Nanobody mutations against a Streptomyces alpha fucosidase A-like domain

This site asks a binder to cover nonpolar side chains while also accommodating arginines and loop backbone, whose polar groups are costly to bury without a partner. It belongs to an alpha fucosidase A-like C-terminal domain-containing protein from Streptomyces, and the sequence here may be just one domain of that protein.

Target sequence: MEILPALPAAWPDGSVRGLRARGGVTVDITWAGGEPTRIVVTASRTGELTLHSGLFTGGEKKMKARAGGRYVFTG

Starting nanobody: QVQLVESGGGLVQPRGSLRLSCAASGFTDSIIATSWYRQAPGKEREMVSTILSDGLGTNYSDSVKGRFTISRDNAKNTVYLHMNSLKPEDTAVYYCNAYALEGNPWGQGTQVTVSS

Predicted complex (target, then binder):
Amino acid sequence: MEILPALPAAWPDGSVRGLRARGGVTVDITWAGGEPTRIVVTASRTGELTLHSGLFTGGEKKMKARAGGRYVFTG
Amino acid sequence: QVQLVESGGGLVQPRGSLRLSCAASGFTDSIIATSWYRQAPGKEREMVSTILSDGLGTNYSDSVKGRFTISRDNAKNTVYLHMNSLKPEDTAVYYCNAYALEGNPWGQGTQVTVSS
């Protein structure tokens, strides 16, 4: 699963909640200065996730999620 | 995936009005923001207006501020561009673009022609 952080330049700061991704995943994103500052992942299924974002060193984070789990990532 | 289809373009007189529609289908709940761009002959594509998926954030280029309004109908997964006080300089192909968790799709474009 990938989080695509490419936002229009008109949105240097902001937040959106409740985005859906494949595999039963809900994502909240907060950004400032054109970069994500907080990502919250809520999983409905147990499984492995790969998150792609500038928030992570190296541009990605691999994680194991459990059904019903909520995972918060900050820079 | 998200697919986008624009409609509502056409020929209009100066100072007239048009409403463009951008209908989204597929994984529409993954959309972060939707934007309108335009490209006139011989010019680079430029952003016209953009709206966040929650409908609370909107922005406009200076060239259309006060004349164009962007809005979203969540029930129809459709973003509108209400164009008023149209000028010949607004003549362009208008494109819808979505910024989503799983892609950044474009529509095929709809022609707007403003002529006296």

All structures are computed, and every effect on binding is a prediction drawn from them, with nothing measured.

At the start, binder F27 and D29 in CDR1 lie against target R22 and R20, respectively, while binder I32 meets a nonpolar patch. Binder T50, L52 and N59 in CDR2 gather around target W11. In CDR3, binder Y99 and L101 contact the target's N-terminal loop, and binder E102 pairs with target R22. This nanobody is the current lead, and each design is built from and compared with the lead of the moment.

The first design carries S30F in CDR1, where the serine only grazes target L19 and R20. The mutation is predicted to destabilize the complex and is dropped. No reliable pose emerges, so there are no contacts to explain the result, although a phenyl ring may be too bulky here.

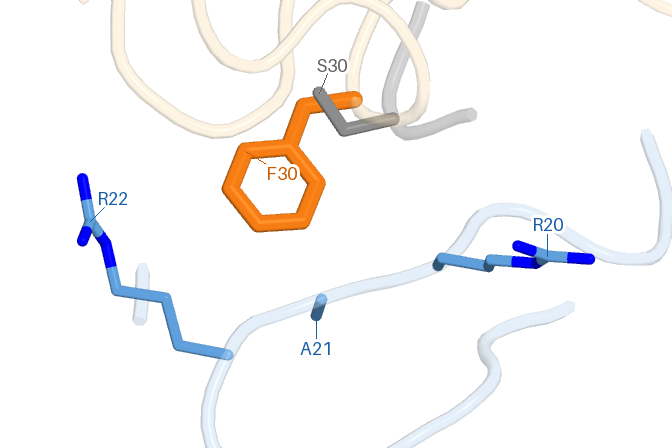
Binder S30F near target R20, A21 and R22, with the old side chain in gray, the new one in orange and target residues in blue. Here and below, any dashes link polar atoms that lie close in one sampled model; the text goes by what most predictions agree on, which may be fewer bonds.

Y99F removes the hydroxyl from a CDR3 tyrosine that rests on target A6, L7 and P8. It is predicted to be tolerated, with no clear gain, so the lead keeps tyrosine. Phenylalanine covers the same residues, and binder I32 picks up target P5. The ring appears to matter more than the hydroxyl in this background.

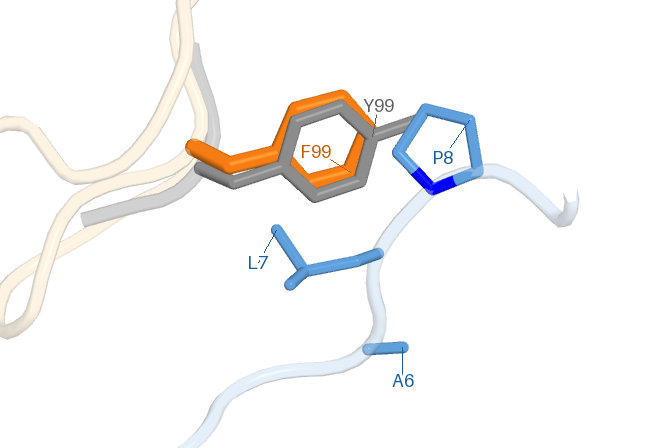
Binder Y99F beside target A6, L7 and P8.

The next design combines I32M and Y99W. The isoleucine sits against target L7, V16, L19 and W31, and the tyrosine against target A6, L7 and P8. The pair is predicted to be damaging and is set aside. The binder cannot be placed with confidence. Flexible methionine or the larger indole could fit poorly, but their effects cannot be separated.

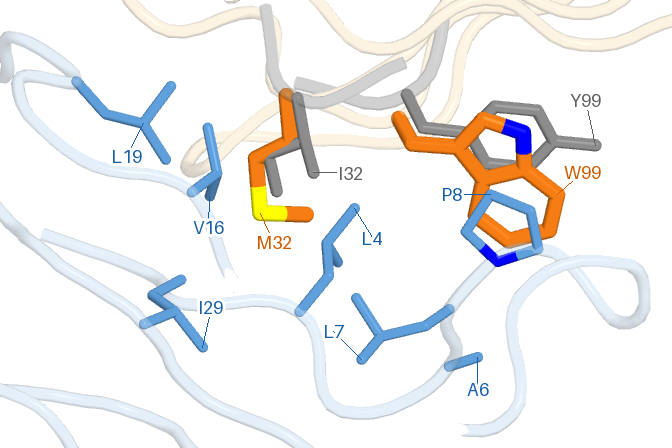
Binder I32M and Y99W with target L4, A6, L7, P8, V16, L19 and I29.

In CDR3, E102Y replaces a glutamate that lies along target R22, forms a salt bridge with it and hydrogen bonds to its backbone. The modelled interface improves, and this design becomes the current lead. Tyrosine keeps the packing and backbone hydrogen bond at target R22 and also reaches target A21. The broader surface of the ring plausibly outweighs the lost charge pair.

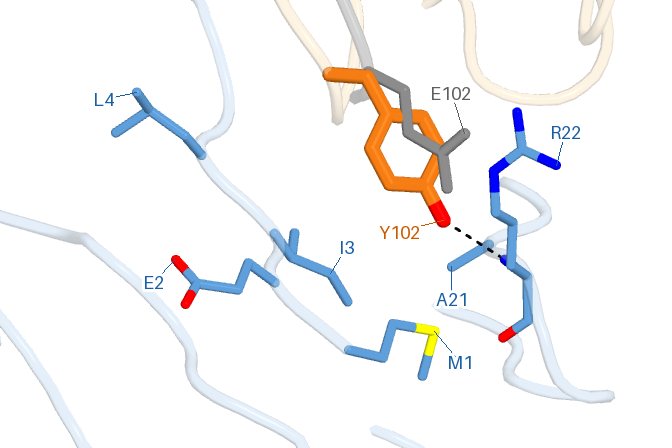
Binder E102Y with target M1 through L4, A21 and R22.

N104F puts a ring on a CDR3 position that has no persistent contact with the target. The modelled interface deteriorates, so asparagine stays. The phenylalanine reaches target A6, but binder T50 loses its packing against target W11. A small contact at the edge may come at the expense of the fit elsewhere.

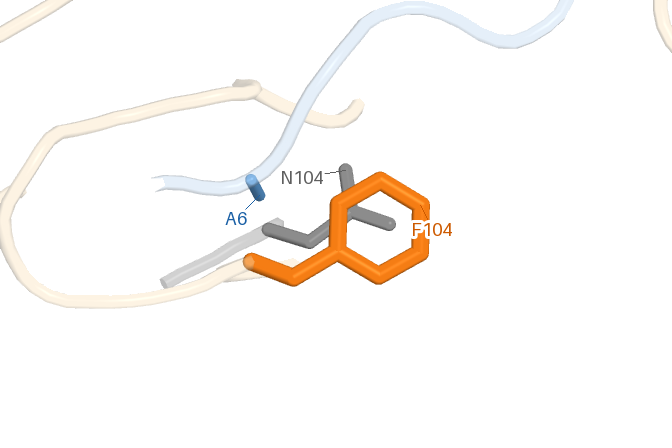
Binder N104F next to target A6.

In CDR2, S53N lengthens a serine that brushes target V16 and L19. The modelled interface is about as good as before, and the current lead stands. Asparagine makes the same faint contacts, which may explain the neutral result, even though binder L52 slips off target W31.

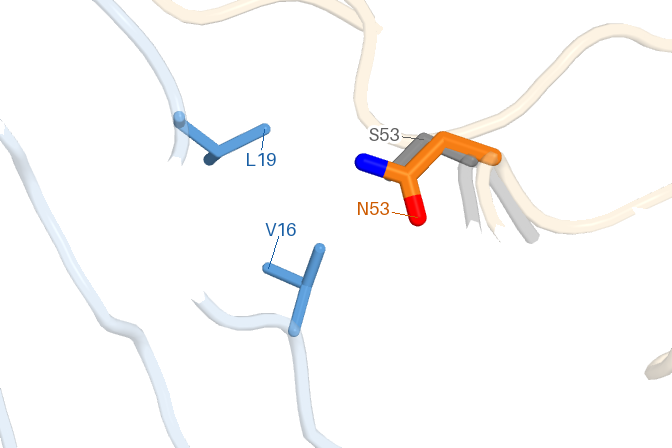
Binder S53N near target V16 and L19.

I32S and G103F come together. In the current lead, the isoleucine contacts target P5, L19 and W31, while the CDR3 glycine scarcely reaches target A6. This design is predicted to destabilize the complex severely and is discarded. It yields no dependable pose. Serine would remove nonpolar bulk, and phenylalanine could restrict a turn that glycine allows, so either or both may be responsible.

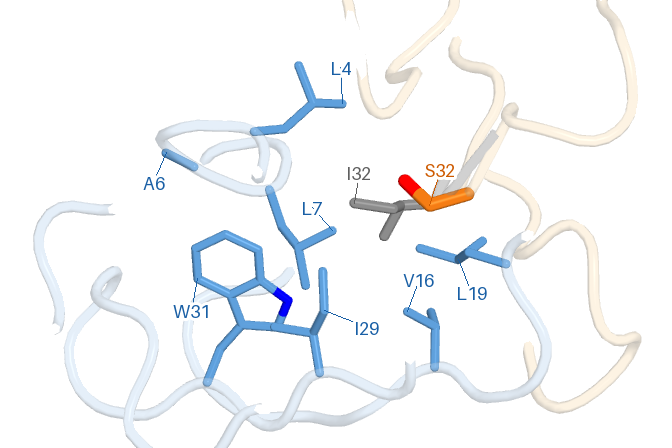
Binder I32S among target L4, A6, L7, V16, L19, I29 and W31.

Another design pairs A33I in CDR1 with D54R in CDR2. The alanine touches target P8, and the aspartate has no lasting target partner. The modelled interface improves greatly, and both mutations join E102Y in the current lead. Binder I33 spans target P8 and W11, while binder R54 lies across target V16, G18 and L19. Binder T50 gains a hydrogen bond to target W11, and binder Y99 gains packing and a backbone hydrogen bond at target L4, though binder N59 no longer leans on target W11. Both larger side chains probably cover surface left open before, but neither can be credited alone.

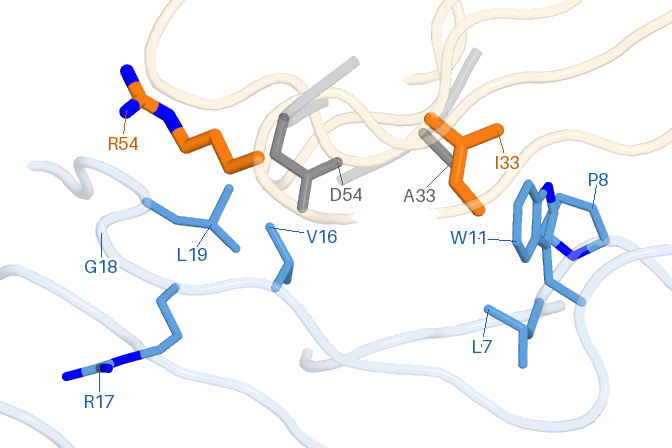
Binder D54R and A33I with target L7, P8, W11 and V16 through L19.

I33D and R54N change those same positions, where isoleucine covers target P8 and W11 and arginine covers target V16, G18 and L19. The combination is predicted to be highly damaging, and the lead is unchanged. With no trustworthy pose, the cause is uncertain. A carboxylate would be costly to bury against proline and tryptophan, and asparagine lacks the reach of arginine.

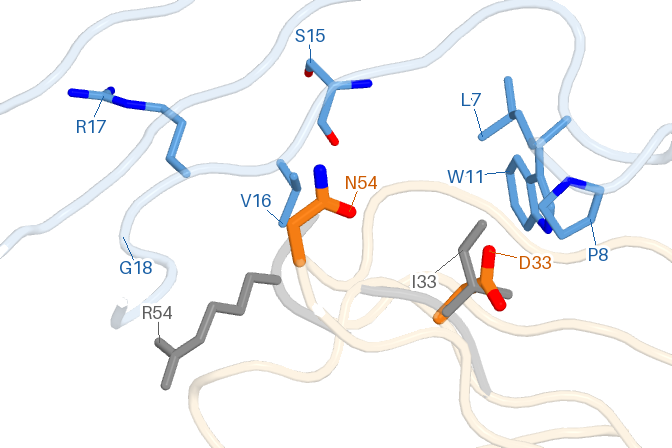
Binder R54N and I33D, laid onto the earlier design's pose, with target L7, P8, W11 and S15 through G18.

S53T is combined with L101W. The serine skims target V16, and the leucine rests on target L19 and A21. Together they are predicted to stabilize the complex, and both are carried forward. Binder W101 contacts target M1, I3, A21, V27 and I29 and hydrogen bonds to the backbone of target R20. Binder T53 has no stable contact, while binder L52 gains target V16. The wide indole is a plausible contributor, though this design does not isolate it.

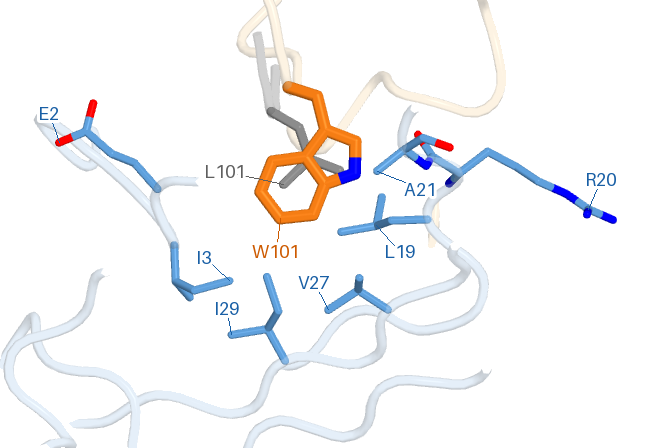
Binder L101W among target E2, I3, L19, R20, A21, V27 and I29.

A100T alters a CDR3 alanine that makes no regular contact with the target. The mutation is predicted to be advantageous and enters the current lead. Threonine also stays off the target, but its neighbors rearrange. Binder W101 gains hydrogen bonds to the backbone of target E2 and I3 and trades packing on target I3 for P5, while binder Y99 loses its hold on target L4. The benefit seems indirect, perhaps because a branched side chain reshapes the loop.

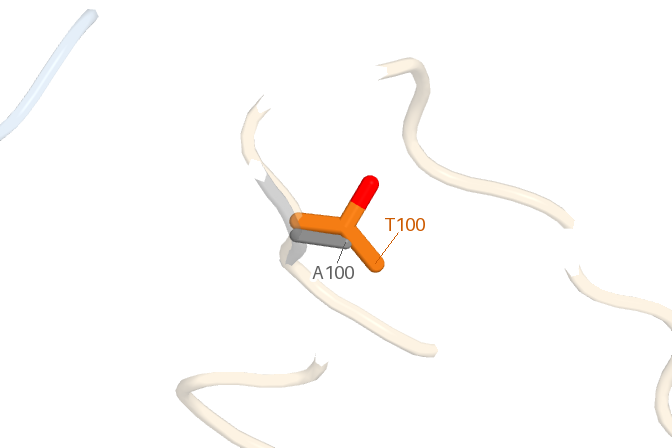
Binder A100T, with no target residue close enough to be drawn.

Y102Q replaces the ring that covers target A21 and R22 and hydrogen bonds to that arginine's backbone. The modelled interface deteriorates sharply, so tyrosine is retained. Glutamine keeps only the packing on target R22. Binder W101 loses target M1 and its hydrogen bonds to target E2 and I3, although binder Y99 gains contacts at target L4 and A6. Glutamate and glutamine both fare worse than tyrosine here, suggesting that the ring helps seat this part of CDR3.

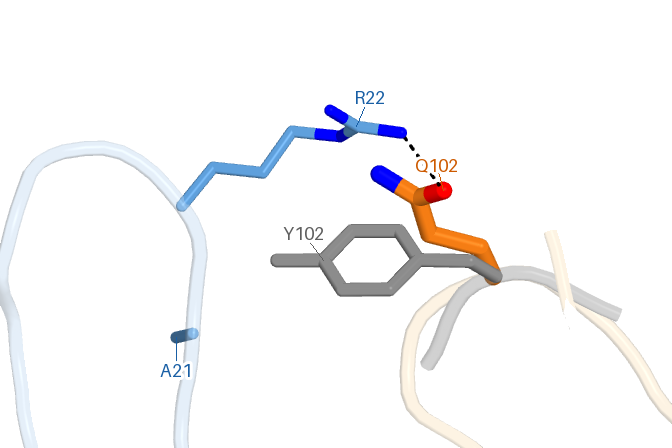
Binder Y102Q beside target A21 and R22.

T50R and I51V change adjacent CDR2 residues. The threonine packs against and hydrogen bonds to target W11, which the isoleucine only grazes. The design is predicted to destabilize the complex strongly and is not kept. Arginine still meets target W11 but without the hydrogen bond, and valine remains marginal. Binder I32 loses target V16, while binder Y99 gains a hydrogen bond to the backbone of target A6. Losing a compact polar partner for the indole may be the cost, though the valine could contribute.

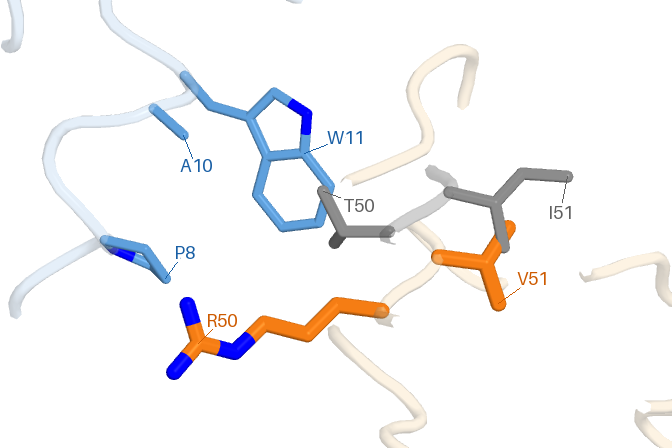
Binder T50R and I51V near target P8, A10 and W11.

Next come D29W and Y99L. The aspartate lies against target R20, with a hydrogen bond between their backbones. The tyrosine covers target P5, L7 and P8 and hydrogen bonds to the P5 backbone. The pair is predicted to be very damaging, and neither is adopted. Binder W29 preserves the aspartate's contacts, but binder L99 reaches only target P5 and A6. Binder W101 also shifts, exchanging hydrogen bonds to target E2 and I3 for one to target R20. Uncovering target L7 and P8 may hurt, as may removing a negative charge near an arginine.

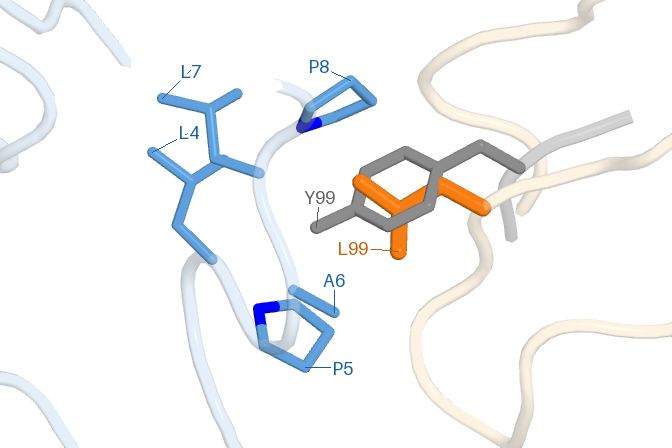
Binder Y99L along target L4 through P8.

L52F accompanies Y99V. The leucine nestles among target W11, V16 and W31, and the tyrosine holds target P5, L7 and P8. These mutations are predicted to destabilize the complex greatly, leaving the current lead in place. No convincing pose is found. Phenylalanine might crowd the tryptophans, and valine might be too short to cover the target loop.

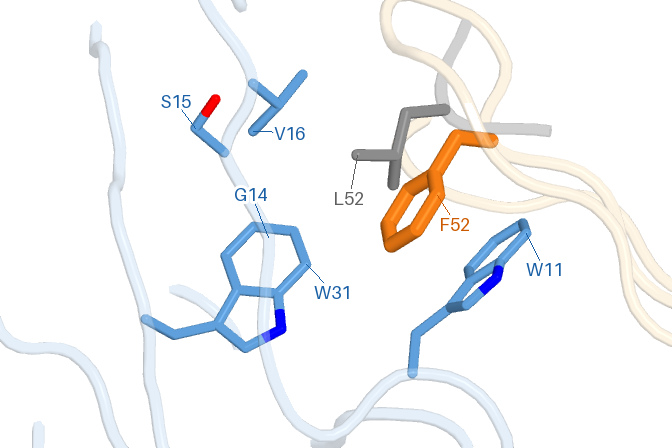
Binder L52F with target W11, G14, S15, V16 and W31.

G57T and Y99G change a CDR2 glycine at the fringe of target W11 and the tyrosine lying over target P5, L7 and P8. The modelled interface deteriorates substantially, and both are dropped. Binder T57 now rests on target W11, but binder G99 only skims target P5 and A6. CDR1 contacts shift too: binder D29 loses its backbone hydrogen bond with target R20, and binder I32 swaps target V16 for P5. Removing the ring may let the binder settle differently, though the threonine's share is unknown.

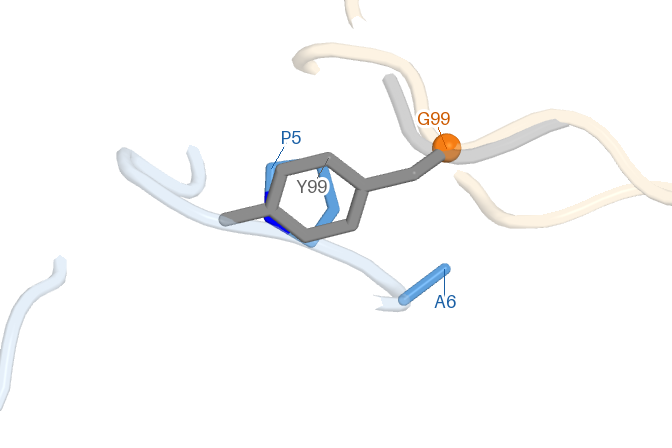
Binder Y99G near target P5 and A6, with the old binder laid onto the new pose.

W101L restores the starting leucine. The tryptophan contacts target M1, P5, L19, R20, A21 and V27 and hydrogen bonds to the backbone of target E2 and I3. The reversal is predicted to be severely damaging, so tryptophan stays. Leucine keeps a backbone hydrogen bond with target E2 but covers only target L19 and A21, and new contacts from binder F27, I32 and Y99 do not compensate. This single mutation supports the inference that the broad indole is valuable in its own right.

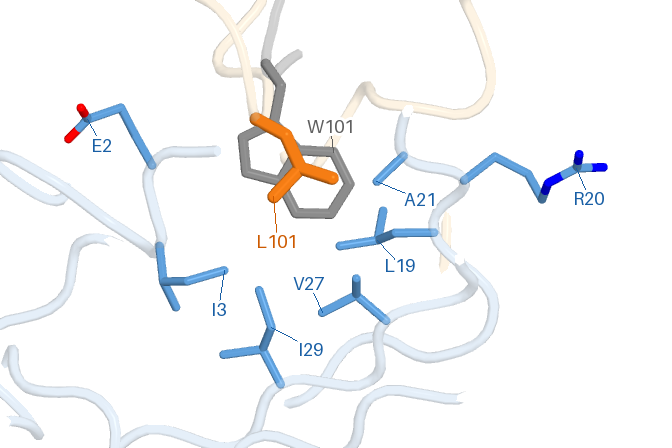
Binder W101L with target E2, I3, L19, R20, A21, V27 and I29.

D29K is paired with L52F. The aspartate adjoins target R20 and bonds to it backbone to backbone, and the leucine touches target W11, V16 and W31. The design is predicted to destabilize the complex heavily and is rejected. Its pose is too uncertain to read. Lysine could repel the arginine, and phenylalanine may again be too large, but L52F is never tested alone.

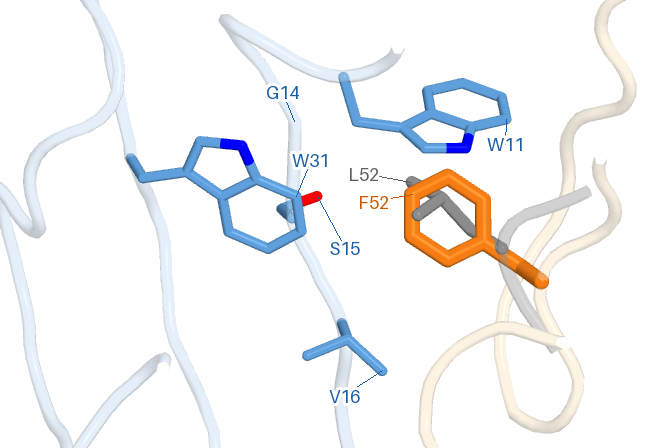
Binder L52F beside target W11, G14, S15, V16 and W31.

The best design overall carries A33I, S53T, D54R, A100T, L101W and E102Y. Its interface is modelled with confidence, and the mutations together are predicted to stabilize the complex greatly relative to the start.

Final nanobody: QVQLVESGGGLVQPRGSLRLSCAASGFTDSIIITSWYRQAPGKEREMVSTILTRGLGTNYSDSVKGRFTISRDNAKNTVYLHMNSLKPEDTAVYYCNAYTWYGNPWGQGTQVTVSS

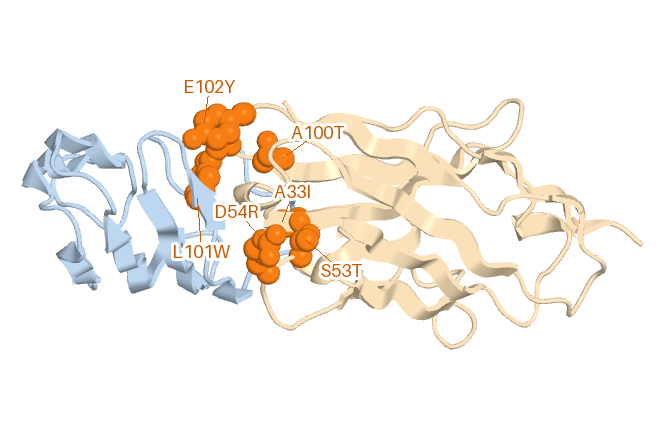
The whole final complex, with the target in pale blue, the binder in pale orange and side chains that differ from the start as orange spheres.

For this target, the predictions favor an aromatic CDR3 that combines broad packing with hydrogen bonds to target backbone. Binder Y99 covers target P5, L7 and P8, and phenylalanine is tolerated there in the starting background. Binder W101 bridges the target's N-terminus and the surface around target L19, A21 and V27. Binder Y102 covers target A21 and R22 and is preferred to a salt-bridging glutamate. Threonine at binder position 100 appears to help indirectly.

In the other loops, the predictions favor aliphatic side chains at binder positions 32, 33 and 52 against target P8, W11, V16, L19 and W31. They also favor a small hydrogen-bonding partner for target W11 at binder position 50 and a long arginine at 54, with binder D29 kept beside target R20. These preferences rest on paired mutations and are less certain individually. The modelled results argue against shrinking the CDR3 aromatics, placing polar or charged groups on the nonpolar patch, and adding phenylalanine at peripheral binder positions such as 30 and 104.